# Side-chain substitutions in a minibinder against a DUF1934 protein

The target is a DUF1934 domain-containing protein from the Terrabacteria group.

Target sequence: MKAKIELRVGEQREKVISDGVGFYSKGRLRYFELDQKTKQEVWFDQDKIEIVRKGEVETRLRFRRFGLSSCEVNSQYGCMQVPVRLLKYEIYPLGIYLSYQMNEEDLYHFYWNIEPLG

Starting binder sequence: NLEKESKLNDLRLFFIVLYLAIKNGLFPNKPFKFAGREIDPNLSRKEKLKLLKEGVEDAIEELEEKFGDDDSEEAKKVIRRVKKLLKKVEELLQ

In silico complex, binder last:
């Protein structure tokens, strides 16, 4: 179904990545970033979330509550994958909060808000 | 401008991930390409790093050609990141 999907990043939700009409269904989000060209697709359930961002570099983030989490990047120069550490993963009726660590110093925060449009 | 910023931030992320993989010795177990070089998983660690160094040097040359005169912070950050990667590869080859 159509929904207004907002994605903010940063500890204080300070940067807007997406804010517009996308598609929401059980366990799946699809939307464009502000440039209307970069597409993100999210698959999620109670135990895992996967985010694919199709930009200049294709990024695939796979998070699991129980198991290994990873970040895979694919660019014109090649493809590489590293483990990441899931810190928090909370699902609300119309929202998702996610935080993770790529290394000891790089901490990331994602906040999704979903407003179904009839 | 948003599109250019997004592309440069994407490239920066790629080189951050690559830096972390190399720093932690996380080479693929399958043949992979980097900057036009095919890196055989059966090569020694030093041989893999030598091929990677050549690829990183080519990437620097290309990025300097495309973005060397770009005064934006996003372009400067990408170039600094790929040069940091080169320094790390050189350090590991010592």
């Amino acid at each position: 179904m159509k929904a207004k999907i907002e994605l903010r990043v940063g500890e204080q939700r300070e940067k807007v990545i997406s804010d517009g009409v996308g598609f929401y269904s059980k366990g799946r989000l699809r939307y464009f970033e502000l440039d209307q060209k970069t597409k993100q697709e999210v698959w999620f359930d109670q135990d895992k979330i996967e985010i694919v961002r199709k930009g200049e570099v294709e990024t695939r983030l796979r998070f699991r509550r129980f198991g290994l989490s990873s970040c895979e990047v694919n660019s014109q120069y090649g493809c590489m994958q590293v483990p990441v550490r899931l810190l928090k993963y909370e699902i609300y009726p119309l929202g998702i909060y996610l935080s993770y660590q790529m290394n000891e110093e790089d901490l990331y925060h994602f906040y999704w808000n979903i407003e179904p449009l009839g | 401008n948003l599109e250019k910023e997004s592309k440069l931030n994407d490239l920066r992320l790629f080189f951050i991930v690559l830096y972390l993989a190399i720093k932690n010795g996380l080479f693929p177990n399958k043949p992979f390409k980097f900057a036009g070089r095919e890196i055989d998983p059966n090569l020694s660690r030093k041989e893999k790093l030598k091929l990677l160094k050549e690829g990183v040097e080519d990437a620097i040359e290309e990025l300097e050609e495309k973005f060397g005169d770009d005064d934006s912070e996003e372009a400067k950050k990408v170039i600094r990141r790929v040069k940091k990667l080169l320094k790390k590869v050189e350090e590991l080859l010592q």

Every structure and binding outcome described here is a computational prediction, not a measurement.

## Trial 1: L13P/F14N/L26I

In the starting binder, the first parent, Leu13 touches target Val73, Phe14 lies against target Val57, Val73, Ser75, Tyr77 and Gly78, and Leu26 meets target Pro83. The predicted effect of L13P/F14N/L26I is strongly negative, and no reliable complex emerges. Proline may disrupt helix 1, while asparagine gives up a broad aromatic surface.

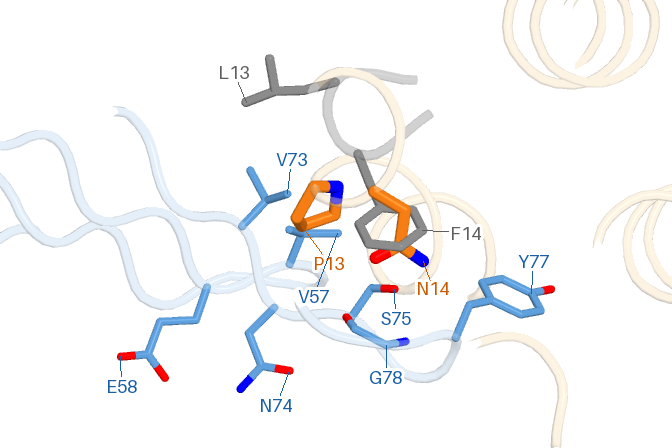
F14N and L13P on the parent's pose near target Val57, Val73 and Tyr77, with old side chains gray, new ones orange and target residues blue. Here and below, any dashes link polar atoms that lie close in one sampled model; only those that persist from model to model count as bonds in the text.

## Trial 2: E3Y/K7N/L20N

Binder Glu3 forms a salt bridge with target Lys37, Lys7 touches target Glu56, and Leu20 meets target Met102 and Asn103. The variant ranks lower. Tyr3 and Asn7 hydrogen-bond to the Glu56 backbone, but the binder shifts, its Asp10 loses backbone hydrogen bonds to target Glu56 and Val57, and Asn20 only grazes Asn103. The new bonds apparently fail to compensate.

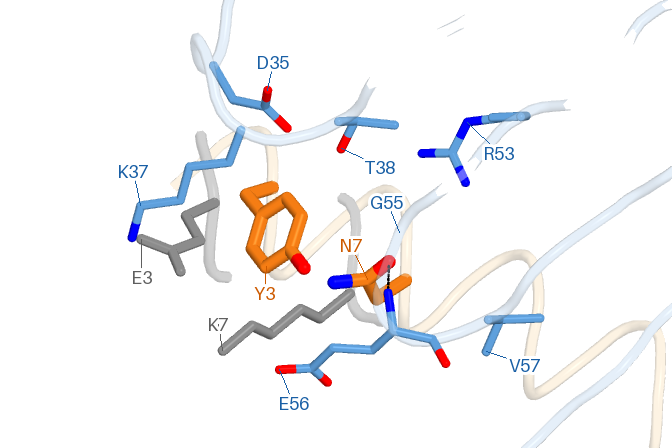
E3Y and K7N near target Lys37 and Glu56.

## Trial 3: L13V/A21F/K66Q

Binder Leu13 contacts target Val73 and Ala21 contacts target Met80, while Lys66 has no lasting partner. These substitutions are computed to be highly unfavorable. Phe21 reaches target Met80 and Pro83, but binder residues 13 and 17 both lose Val73, suggesting a looser hydrophobic core to the interface.

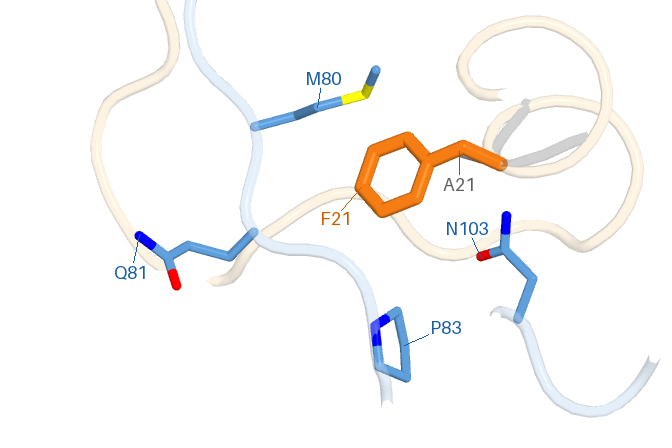
A21F near target Met80 and Pro83, with the parent laid onto the new pose.

## Trial 4: D10E/L18F/F34M

Binder Asp10 pairs with target Arg53 and hydrogen-bonds to the backbone of target Glu56 and Val57. Binder Leu18 touches target Met80, and Phe34 touches target Tyr77. The variant ranks far lower. Without a dependable pose, the cause remains unclear.

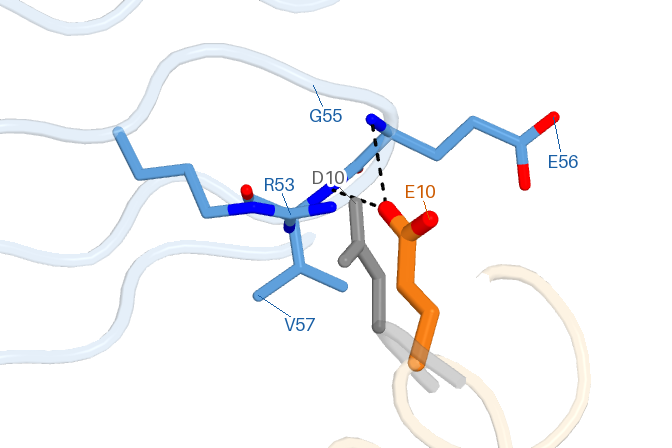
D10E near target Arg53, Glu56 and Val57.

## Trial 5: K7D/D10I/K66H

Binder Lys7 and Asp10 both adjoin target Glu56, Asp10 also bridges to target Arg53, and Lys66 is free of the target. The predicted effect is sharply negative, leaving the placement uncertain. Isoleucine cannot reproduce the carboxylate's bonds, and Asp7 may repel Glu56.

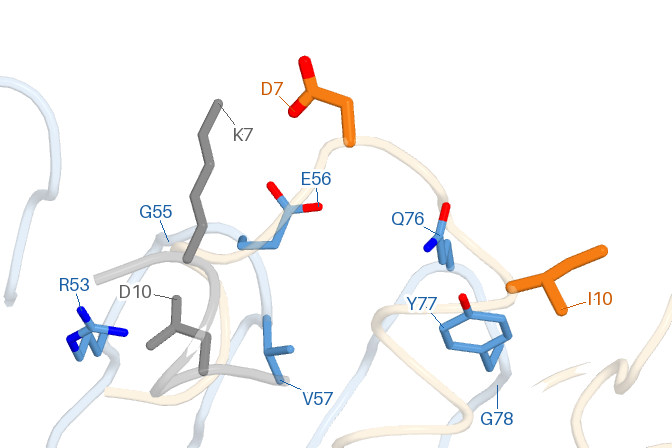
D10I and K7D on the parent's pose near target Arg53 and Glu56.

## Trial 6: D10E

This substitution adds one methylene to binder Asp10, the partner of target Arg53 and the Glu56–Val57 backbone. Alone, it is computed to be very unfavorable. Glu10 keeps the salt bridge and hydrogen bonds and also touches target Gly55, so the contacts do not explain the drop. The longer, more flexible chain may fit less precisely.

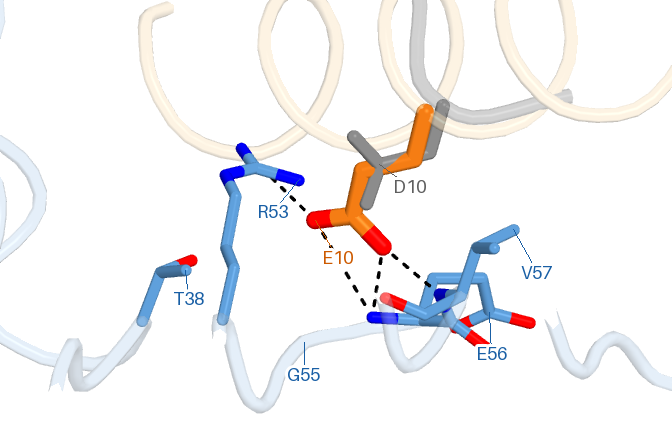
D10E beside target Arg53, Gly55, Glu56 and Val57.

## Trial 7: L13V/E62W/K66M

Binder Leu13 rests on target Val73, Glu62 in helix 2 hydrogen-bonds to target Tyr77, and Lys66 makes no steady contact. This combination ranks much lower and yields no credible complex. Shortening residue 13 and removing the Glu62 carboxylate could both contribute.

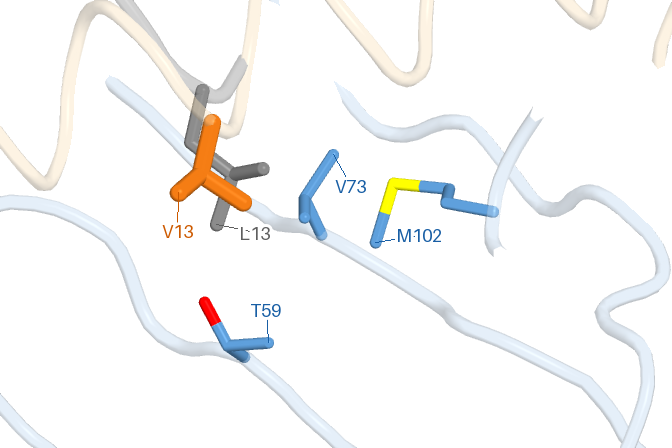
L13V near target Thr59, Val73 and Met102.

## Trial 8: L11F/V17K/A59E

Binder Leu11 touches target Glu56, Ala59 touches target Tyr77, and Val17 sits among target Val73, Met80, Val82 and Met102. The predicted effect is strongly negative, with no settled binding mode. Burying lysine's charge in that nonpolar patch is a plausible cause.

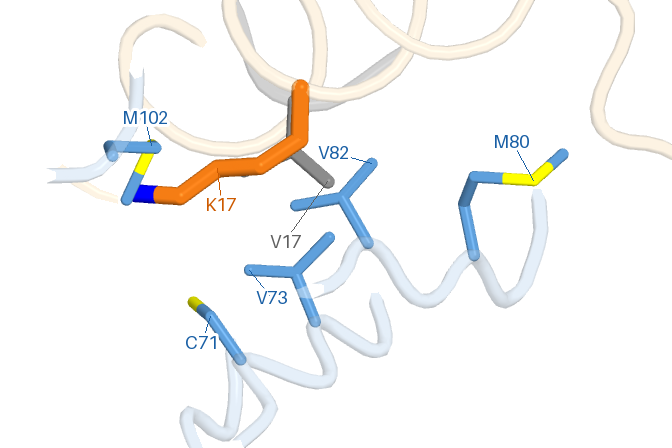
V17K on the parent's pose among target Val73, Met80, Val82 and Met102.

## Trial 9: L13F

Binder Leu13, whose only partner is target Val73, becomes phenylalanine. The substitution is computed to be favorable, and this variant becomes the parent. Phe13 keeps Val73 and adds target Cys71, Met102 and Tyr108, although binder Val17 loses target Met80. The ring probably fills hydrophobic space that leucine leaves open.

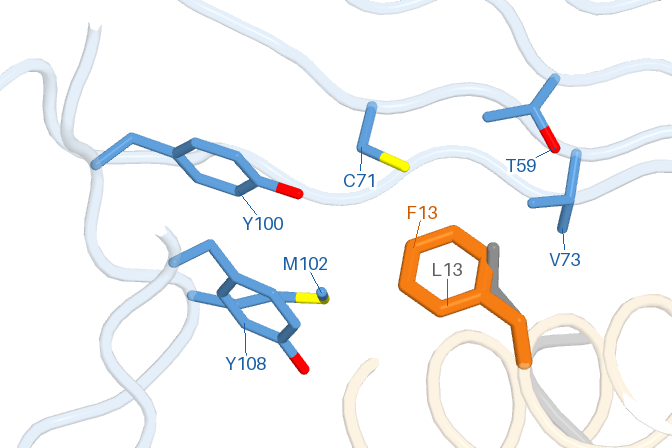
L13F among target Cys71, Val73, Met102 and Tyr108.

## Trial 10: K7M/F34L/L63M

In the parent, Lys7 touches target Glu56, while Phe34 and Leu63 flank target Tyr77. The variant ranks far lower, and its pose is unreliable. Losing a positive charge near Glu56 or reshaping the surroundings of Tyr77 may be responsible.

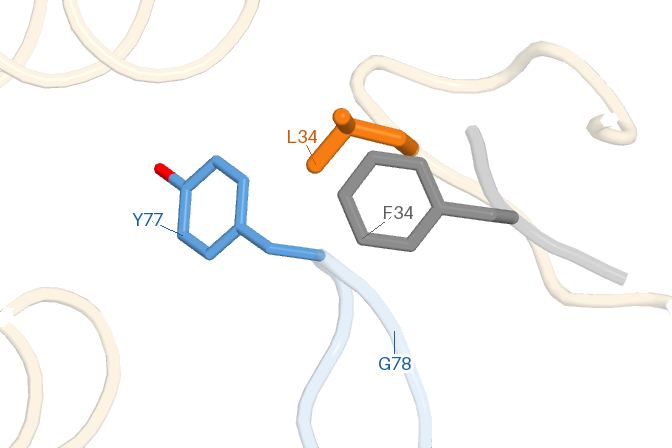
F34L near target Tyr77 and Gly78.

## Trial 11: E3L/S6Y/L11V

Binder Glu3 pairs with target Lys37, Ser6 hydrogen-bonds to target Thr38 and Arg53, and Leu11 contacts target Glu56 and Tyr77. Together, the substitutions have a large negative predicted effect. Leu3 and Tyr6 find no stable partners and Val11 only brushes Tyr77, so the start of helix 1 seems to lose its hold.

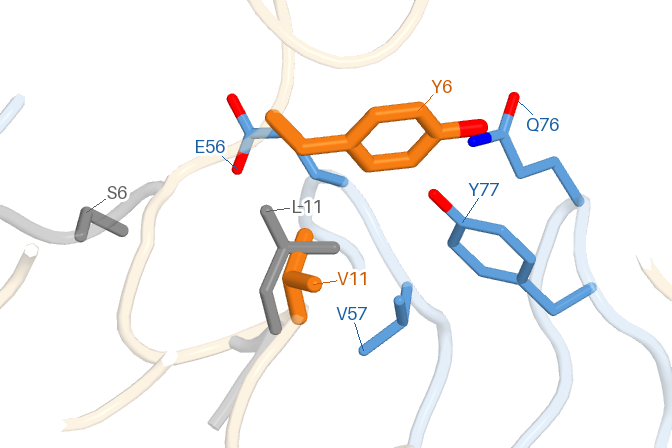
S6Y and L11V with target Glu56 and Tyr77, the parent laid onto the new pose.

## Trial 12: A21N/K33L/A59Y

Binder Ala21 touches target Met80, Lys33 skims target residues 77–79, and Ala59 meets target Tyr77. The set is computed to be highly unfavorable. Asn21 hydrogen-bonds to target Asn103 and the Gln81 backbone, Leu33 forms a backbone bond with target Cys79, and Tyr59 scarcely reaches Tyr77. Binder Phe13 and Phe14 lose target Cys71 and Val57, respectively, which may outweigh the polar gains.

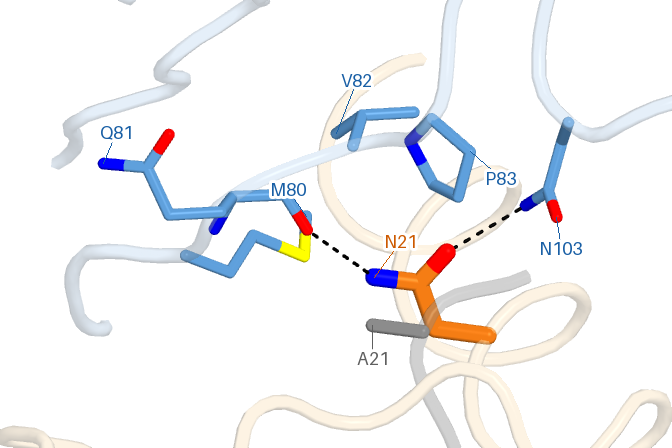
A21N near target Met80, Gln81 and Asn103.

## Trial 13: K7I/F14Y/A59E

Binder Lys7 contacts target Glu56, Phe14 spans target Val57, Val73, Ser75, Tyr77 and Gly78, and Ala59 adjoins Tyr77. The variant ranks much lower. Tyr14 retains only Tyr77, while Ile7 and Glu59 disengage. The site around residue 14 may lack room for a hydroxyl, though that substitution is not tested alone.

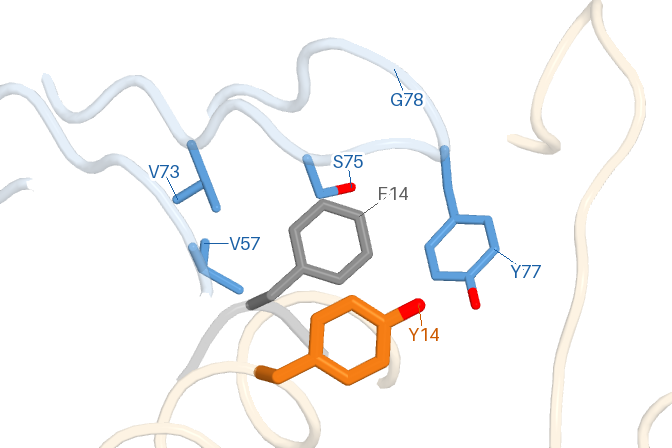
F14Y near target Val57, Val73 and Tyr77.

## Trial 14: I16T/L20V/A59I

Binder Ile16 has no regular partner, Leu20 touches target Met102 and Asn103, and Ala59 touches target Tyr77. The predicted effect is positive, and all three substitutions pass into the new parent. Val20 adds target Val82, Ile59 keeps Tyr77, Thr16 lightly touches target Met102, Asp106 and Tyr108, and binder Val17 regains target Met80. A closer hydrophobic fit is likely, but the individual contributions cannot be separated.

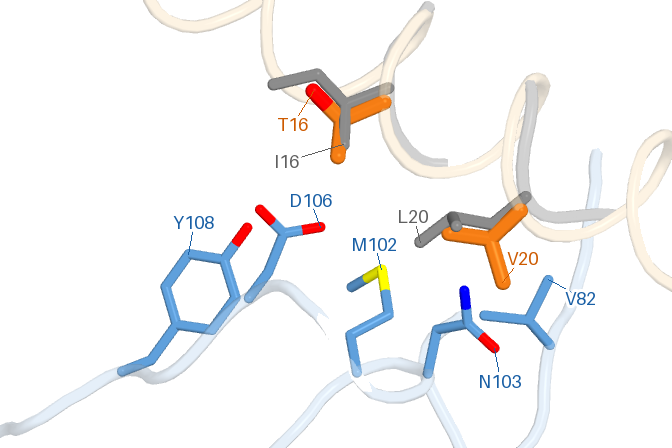
L20V and I16T near target Val82, Met102 and Tyr108.

## Trial 15: F13Q/V17L/K23E

Binder Phe13 and Val17 cover the target patch around Val73 and Met102, and Lys23 forms a salt bridge with target Glu105. This variant is computed to be very unfavorable. Gln13 merely grazes target Tyr108, Leu17 loses Val73, and Glu23 has no partner. Both the uncovered patch and the lost charge pair probably matter.

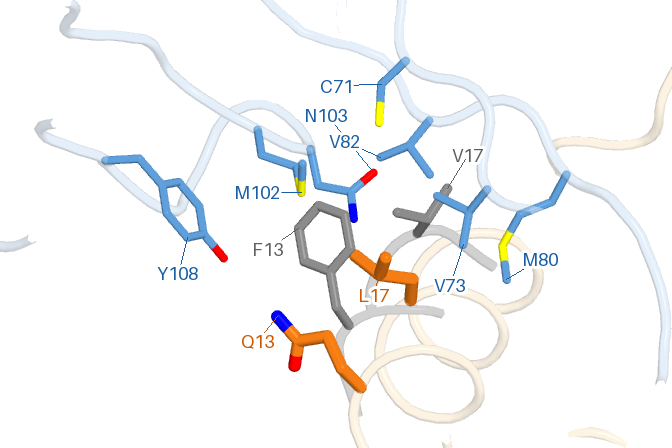
V17L and F13Q near target Val73, Met102 and Tyr108.

## Trial 16: S6I/L18V/F27L

Binder Ser6 hydrogen-bonds to target Arg53, Leu18 touches target Met80, and Phe27, in a loop, makes no persistent contact. The variant ranks higher, and all three substitutions are kept. Ile6 trades the hydrogen bond for contact with target Asp35, while Val18 and Leu27 both meet Met80. Better enclosure of Met80 may help, although no substitution is isolated.

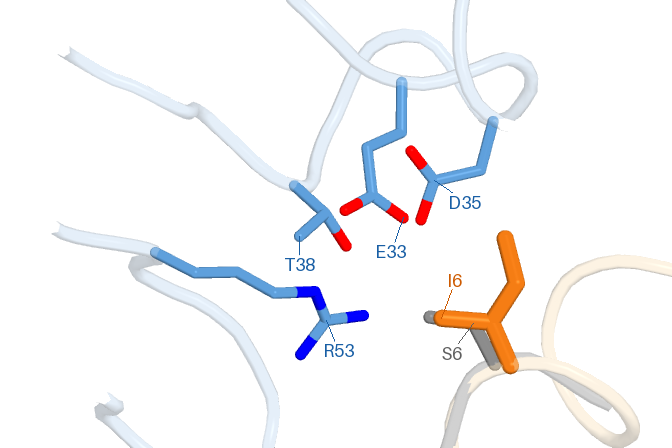
S6I near target Asp35, Thr38 and Arg53.

## The final design and the target's preferences

The best design carries S6I/L13F/I16T/L18V/L20V/F27L/A59I. It ranks far higher than the start, and its interface is predicted with confidence.

Final binder sequence: NLEKEIKLNDLRFFFTVVYVAIKNGLLPNKPFKFAGREIDPNLSRKEKLKLLKEGVEDIIEELEEKFGDDDSEEAKKVIRRVKKLLKKVEELLQ

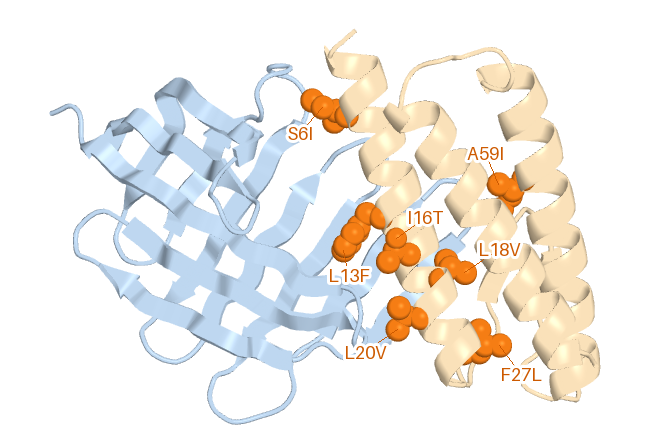
The final complex, with the target pale blue, the binder pale orange and side chains that differ from the start as orange spheres.

The predictions favor a hydrophobic face on binder helix 1 laid across the target's strands. Phe13 covers target Cys71, Val73, Met102 and Tyr108, and Phe14 fits between target Val57 and Tyr77. Compact nonpolar residues at binder positions 17, 18, 20 and 21, together with Leu27, suit the patch of target Met80, Val82 and Met102. Target Tyr77 is held by binder Phe15, Ile59, Glu62 and the Ala35 backbone.

At the polar end, the predictions favor aspartate at binder position 10, facing target Arg53 and the Glu56–Val57 backbone, where even glutamate ranks far lower. Binder Glu3 and Lys7 stay beside target Lys37 and Glu56. Only the preferences for Asp10 and Phe13 rest on single substitutions. The combined trials argue more tentatively against small or polar residues at position 13, polar or charged groups at 14 and 17, and new hydrogen bonds gained at the expense of existing interface contacts.